# Minibinder mutations at the surface of nuclear transport factor 2

The target is nuclear transport factor 2 from Coemansia.

Target sequence: MNNNPNYVNNANVNNPNVNNPNVNNPNGNNPNNANNANAVDPTARINSLAKQFVDFYYQSFDADRKSLANLYRPMSMMTWEGTQLRGGEAIIEKLASLPFQRVAHKITTTDAQQSLPNVNAVIILVTGQLLVDEETKPQQFSQTFQLVEDNGFFVYNDVFRLNYA

Starting binder sequence: DDEEEYKELMKKFKKLFKKMADVLRKMKKIKKKKKDALDDDDDGEEFEELAKELKKLKAKMKAYMAAFLAYLRNVLLGDDDFKDYDDN

The two are predicted to dock like this:
């Protein structure tokens, strides 16, 4: 719920989120801000990529998680609450089988760094909350993505865990 | 500039997801009618037209996601691939 209705164009955008990139001088969450016009900071680029990917991923998840199939390839791997899966088909089948009709993610933190030297690969750690169906008590979660660029980025690794403590 | 491209991509995704949700909702209503009490005159033709529209929307979704992933590459690298012009 928090991602869709209050982030639409009719909402007040003075609250800094992905739709209001010029509110302050953020550390790479808004690419092309003039906070460092004379140099391209690799950390700022990685942080900008991660924020945009994460916002896109969960908006797509909450809208239609079957559409995420396009982000995974046959070599992609996922561990979902301890269950290990390989391949985009198995991954999407798992997501489609999750026992809820509606879900809303709210991101708390996003951390990112280069995952391998000399490779366009980024590891991203997300923490946040999610609400399913008509529940009012959110569940805490952590999710780690590894994006690898090979004719476009794709999700190579994906690890999801609900946080019970 | 990249901020504007991102916003345009997200607008396209929102519209596409809304259209897909509407098509799926209509298809589910027709399936429920067929299961309860079959009236397959206009409902059969409408379901087929909705299925064709859904297929087109899924193909467009695939294309938009490819464009977004290519956009992310540009966010990370900031340039196109001109290194081929510089023969070693």
């Amino acid at each position: 719920m928090n991602n869709n209705p209050n982030y639409v164009n009719n909402a007040n955008v003075n609250n800094p989120n992905v739709n209001n990139p010029n509110v302050n001088n953020p550390n790479g969450n808004n690419p092309n801000n003039a906070n460092n016009a004379n140099a391209v900071d690799p950390t700022a680029r990685i942080n900008s990529l991660a924020k945009q990917f994460v916002d896109f991923y969960y908006q797509s998840f909450d809208a239609d998680r079957k559409s995420l199939a396009n982000l995974y390839r046959p070599m992609s791997m996922m561990t979902w609450e301890g269950t290990q899966l390989r391949g985009g088909e198995a991954i999407i089948e798992k997501l489609a089988s999750l026992p809820f009709q509606r879900v809303a993610h709210k991101i708390t933190t996003t951390d990112a760094q280069q995952s391998l030297p000399n490779v366009n690969a980024v590891i991203i750690l997300v923490t946040g909350q999610l609400l399913v169906d008509e529940e009012t008590k959110p569940q805490q979660f952590s999710q780690t993505f590894q994006l690898v660029e090979d004719n476009g980025f794709f999700v190579y690794n994906d690890v999801f865990r609900l946080n019970y403590a | 500039d990249d901020e504007e491209e991102y916003k345009e991509l997200m607008k396209k995704f929102k519209k596409l997801f809304k259209k897909m949700a509407d098509v799926l909702r209509k298809m589910k209503k027709i399936k429920k009618k067929k299961k309860d009490a079959l009236d397959d005159d206009d409902d059969g033709e409408e379901f087929e037209e909705l299925a064709k529209e859904l297929k087109k929307l899924k193909a467009k979704m695939k294309a938009y996601m490819a464009a977004f992933l290519a956009y992310l590459r540009n966010v990370l690298l900031g340039d196109d691939d001109f290194k081929d012009y510089d023969d070693n």

All structures and binding effects here are computed predictions, not experimental measurements.

## Helix 1 and the far end of helix 2

Step 1 mutates the binder with F13K and R73Y, and computed binding goes down sharply. In the starting design, binder F13 rests against target F56, while binder R73 forms a salt bridge with target E149 and touches target F153. The variant cannot be placed reliably on the target. A charge beside an aromatic ring and the loss of an ion pair are both plausible causes. The starting design remains the parent sequence, the best so far and the base for new mutations.

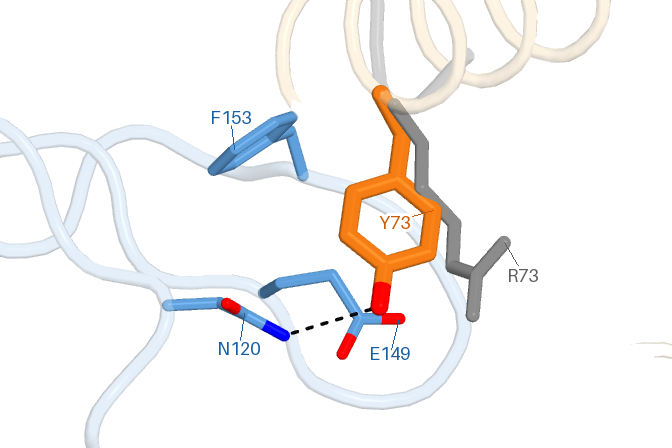
R73Y near target N120, E149 and F153, with the old side chain in gray, the new one in orange and target residues in blue. Dashes in these pictures mark polar contacts in a single prediction; only those that persist from model to model count as bonds in the text.

Step 2, F17S with L76F, gives a poorer predicted binder and is discarded. Binder F17 spans target S60, A63, D64 and S67, whereas the small serine only grazes A63. Binder F76 keeps the leucine's neighbors and adds target V122, and the binder shifts. Losing the ring at 17 looks the likelier cost, although the mutations are not separated.

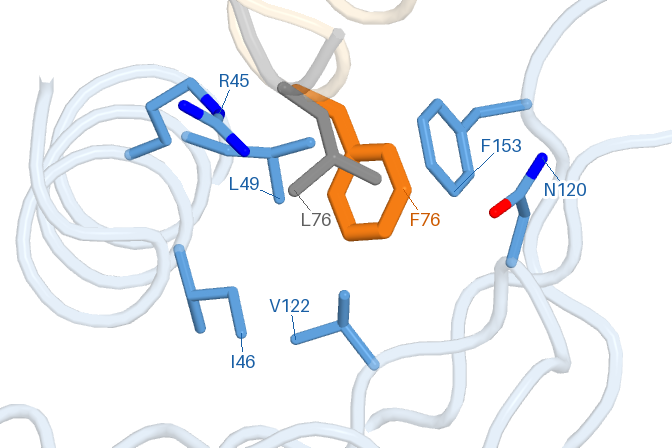
L76F among target R45, I46, L49, N120, V122 and F153.

In step 3, F13M and F17Q make the design less likely to bind, by the model. Binder M13 still lies against target F56. Binder Q17 hydrogen-bonds to target Q59 and keeps target A63, but gives up the rest of the phenylalanine's footprint. The binder shifts, and its M61 and M65 lose target S67 and N70, respectively. A hydrogen bond seems a poor trade for broad packing, and the parent sequence stands.

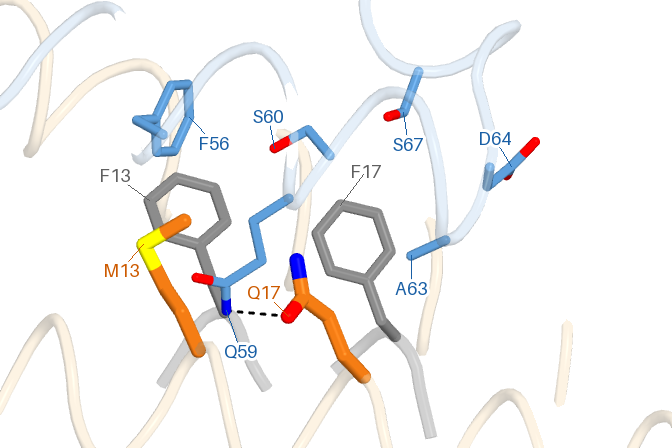
F17Q and F13M beside target F56, Q59, S60, A63, D64 and S67.

Step 4 introduces E5V and Y6F, and computed binding goes up. Binder position 5 has no lasting target contact in either form, and position 6 meets target Q52 with or without its hydroxyl. Nearby, binder M10 gains contact with target Q59. Helix 1 may sit more snugly, but the contacts offer little further explanation. Both mutations enter the parent sequence.

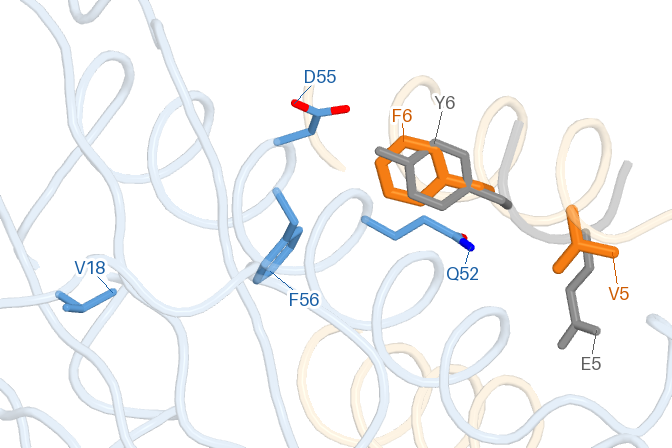
Y6F and E5V, shown with target Q52, D55 and F56.

## Around target F53 and F56

With F68L and D80E, step 5 yields a poorer predicted binder, so neither is kept. Binder F68 lies against both F53 and F56 of the target, while leucine reaches only F56. Binder M65 also loses target S67, and binder L76 trades target N120 for V122. Since binder position 80 makes no lasting contact either way, the missing aromatic ring is the more likely cause.

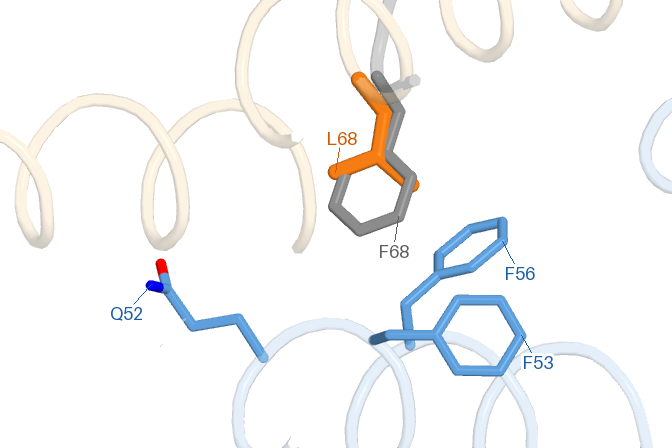
F68L facing target Q52, F53 and F56.

Step 6 pairs F13M with L77E, and the result is a better predicted binder. Binder M13 preserves the contact with target F56. At binder position 77, a backbone hydrogen bond to target R45 gives way to a hydrogen bond to target N120, though the new negative charge sits close to that of target E149. Binder M10 gains target D55 and a backbone hydrogen bond to target Q59, binder F68 gains target Q52, and binder M61 loosens from target S67.

The benefit may lie in these wider adjustments and cannot be assigned to either mutation. Both are carried forward. That F13M is tolerated here points toward F17Q as the trouble in step 3.

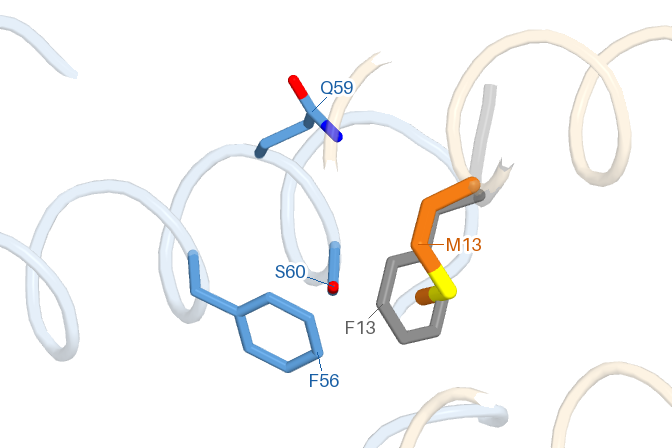
F13M next to target F56, Q59 and S60.

After M61S and F68W in step 7, the design is far less likely to bind, by the model. In the parent sequence, binder M61 only brushes the target, but binder F68 fits against target Q52, F53 and F56. Tryptophan may be too large for that space, although no dependable complex emerges to check this. Both mutations are dropped.

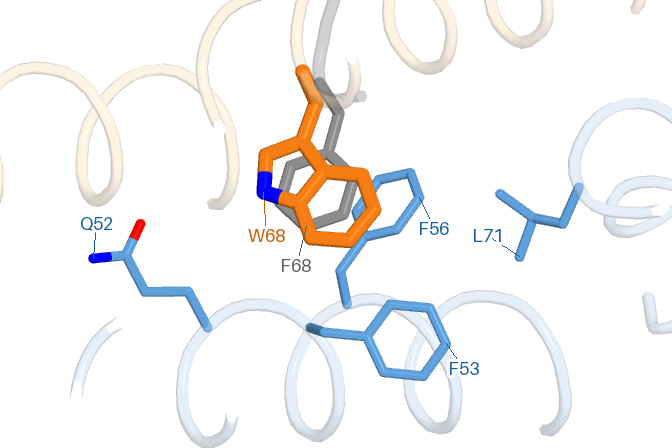
F68W with target Q52, F53, F56 and L71.

## The target surface from D55 to S67

Step 8 tries F17N and M61I, and computed binding falls. Of the target patch formed by S60, A63, D64 and S67, binder N17 retains only A63. Binder position 61 stays marginal as isoleucine. As with serine and glutamine, a polar replacement at 17 appears to cover too little surface. The parent sequence is unchanged.

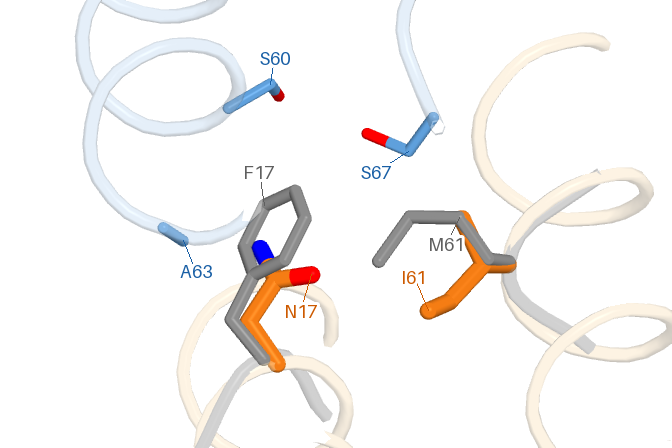
F17N and M61I near target S60, A63 and S67, with the old binder laid onto the new pose.

Step 9, M10D plus F17Y, produces a much poorer predicted binder that is set aside. The model finds no convincing placement for it. Binder M10 normally lies along target D55, F56 and Q59, where aspartate would remove hydrophobic bulk and bring like charges together. Tyrosine keeps the ring at binder position 17 but adds a hydroxyl that needs room and a partner. Either change could contribute.

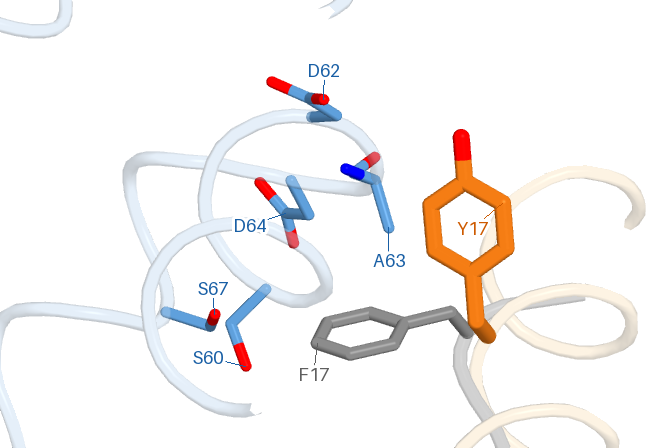
F17Y near target S60, D62, A63, D64 and S67, with the variant laid onto the earlier design's pose.

## Both binder helices, from target Q52 to F153

K14L and F68L, in step 10, send computed binding down and are not retained. Binder L14 meets target Q59 more fully than the lysine does, and binder F6 and L69 pick up target F56. However, binder L68 loses target Q52 and F53, binder Y71 lets go of Q52, and binder M10 loses its hydrogen bond to target Q59. The echo of step 5 suggests that leucine cannot stand in for the ring at 68.

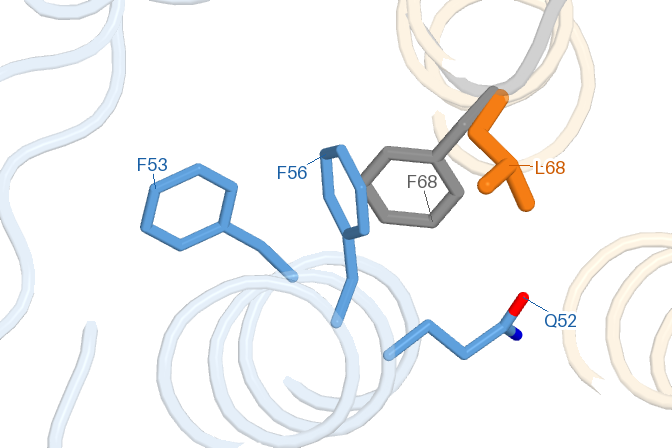
F68L beside target Q52, F53 and F56.

Step 11 combines M13Y and K62L, leaving the design much less likely to bind, by the model. The binder adopts a different pose. Its residue 13 leaves target F56 and hydrogen-bonds to the backbone of target Q52, while its residue 62 moves from target N70 to target F56 and F153. A new hydroxyl or a new hydrophobic surface may favor this rearrangement. Neither mutation is kept.

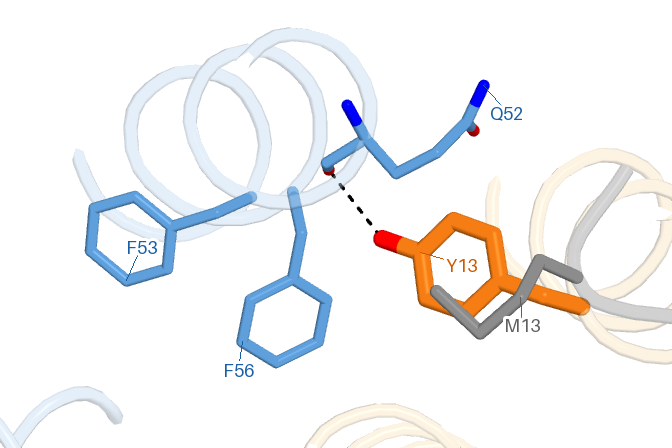
M13Y near target Q52, F53 and F56, with the old binder laid onto the new pose.

In step 12 the mutations are M20Q and L69Y, and computed binding drops steeply. Binder M20 only skims target D64, whereas binder L69 nestles against target L71 and F153. A larger, more polar tyrosine may not fit that hydrophobic spot, but the variant's structure is too uncertain to show it. The parent sequence stays.

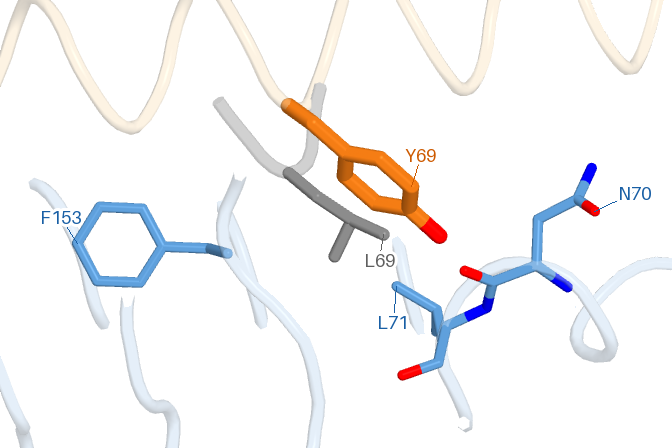
L69Y beside target N70, L71 and F153.

Step 13 brings F6K and F68Q, making a far poorer predicted binder, also discarded. No trustworthy pose results. In the parent sequence, binder F6 covers target Q52 and D55, and binder F68 covers target Q52, F53 and F56. Replacing both rings with flexible polar chains probably strips away packing on both helices at once.

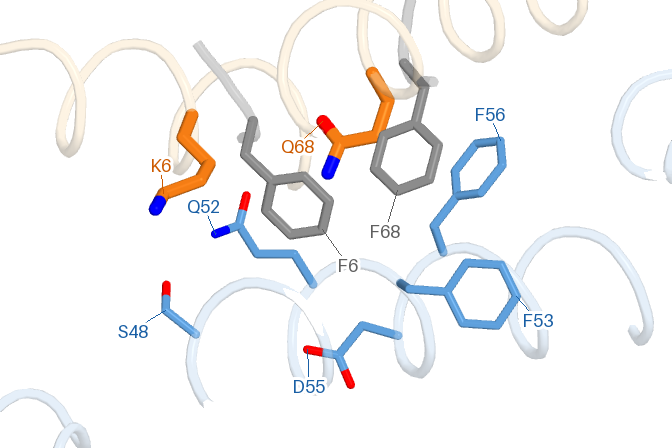
F68Q and F6K with target S48, Q52, F53, D55 and F56.

For step 14, M10T with K62F, computed binding goes down by a wide margin. Binder T10 loses the methionine's contacts and only grazes target Q52. Binder F62 spreads over target F56, S67, N70 and L71 in a different pose. As in step 11, a hydrophobic residue at 62 accompanies a rearrangement, though the shorter side chain at 10 could equally be responsible. Neither goes forward.

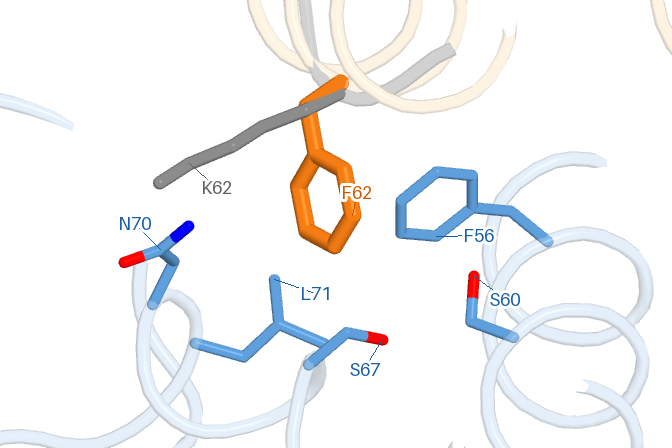
K62F near target F56, S60, S67, N70 and L71, with the old binder laid onto the new pose.

Step 15 makes K14G and L72I, and the design is far less likely to bind, by the model. Binder I72 keeps target L49 and F153 but loses target F53, perhaps because isoleucine branches closer to the backbone. Binder position 14 hardly meets target Q59 in either form, yet glycine can destabilize a helix. The small contact change alone does not clearly explain so large a drop, and the parent sequence is retained.

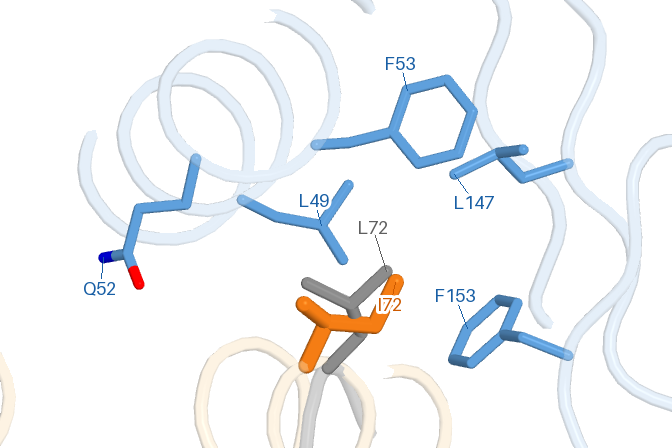
L72I among target L49, Q52, F53, L147 and F153.

## The rim of the interface

Step 16 tests M61I and M65A, and computed binding rises. Binder I61, like the methionine, only brushes target S67 and N70. Binder A65 keeps target N70 while giving up target F56, S67 and L71. Elsewhere, binder L9 gains target F56 and binder M20 gains target D64, while binder R73 and L76 lose target F153.

A smaller residue at 65 may let helix 1 settle closer, and alanine suits a helix. M61I also appears in the poorer variant of step 8, but neither mutation is tested alone. Both join the parent sequence.

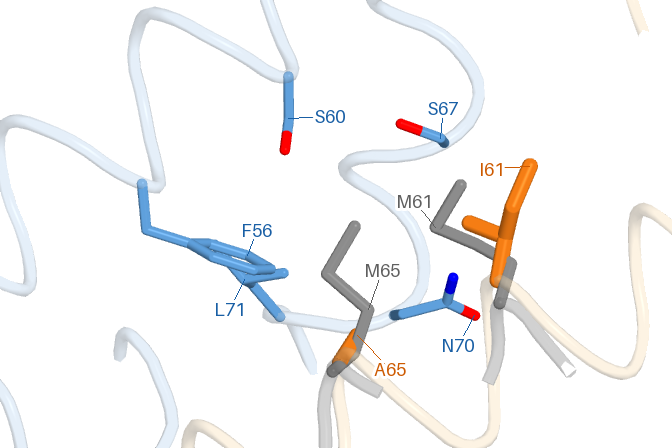
M65A and M61I facing target F56, S60, S67, N70 and L71.

With K14R and R25K in step 17, computed binding is essentially unchanged. Binder R14 reaches target Q59 and hydrogen-bonds to it, where lysine makes only glancing contact. Binder position 25 stays out of the interface. The new bond may add little because water competes for such polar groups. The mutations are not adopted.

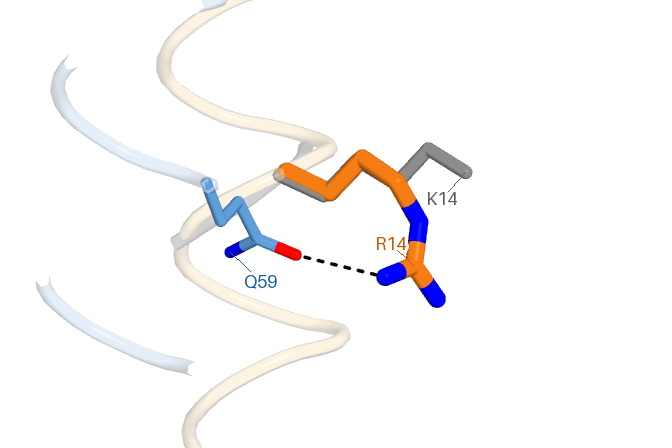
K14R next to target Q59.

Step 18, F6W with F82Y, gives a poorer predicted binder and is not kept. Binder W6 touches target Q52 and D55 just as phenylalanine does, and binder position 82 has no lasting contact in either form. However, binder L9 loses target F56, and binder Y71 no longer packs against target Q52. The larger ring may be disturbing its neighbors.

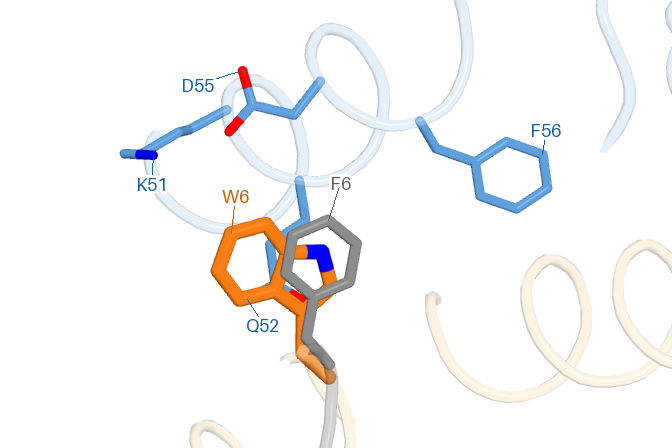
F6W beside target K51, Q52, D55 and F56.

## The whole interface

The best design comes from step 16. It carries E5V, Y6F, F13M, M61I, M65A and L77E and is a far better predicted binder than the start, with a confidently modelled interface.

Final binder sequence: DDEEVFKELMKKMKKLFKKMADVLRKMKKIKKKKKDALDDDDDGEEFEELAKELKKLKAKIKAYAAAFLAYLRNVLEGDDDFKDYDDN

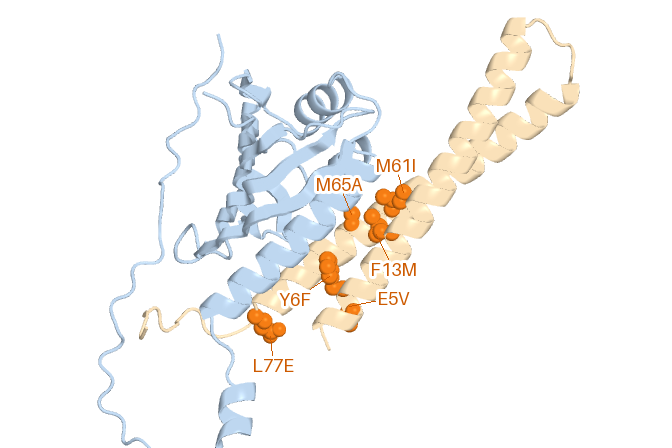
The final complex, with the target in pale blue, the binder in pale orange and side chains that differ from the start as orange spheres.

The predictions favor a pair of helices laying closely fitted hydrophobic side chains over target L49, F53, F56, L71 and F153. On binder helix 2, they favor phenylalanine at 68 and leucines at 69, 72 and 76, with room for a small residue at 65. Binder V75 extends this surface, while binder Y71 hydrogen-bonds to target Q52 and binder K62 and R73 meet target N70 and E149, respectively.

On binder helix 1, the favored arrangement has phenylalanine at 6, methionines at 10 and 13 against target F56, and phenylalanine at 17 across target S60, A63, D64 and S67.

Because the mutations come in pairs, advice on any single position is an inference. The predictions disfavor polar or charged replacements at binder positions 10, 13, 17 and 68, larger rings at 6 and 68, leucine at 68, tyrosine at 69 and hydrophobic residues at 62. Isoleucine at 72 and glycine within helix 1 also call for caution. Overall, they favor preserving the fit against target F53 and F56 over adding bulk or isolated hydrogen bonds at the rim.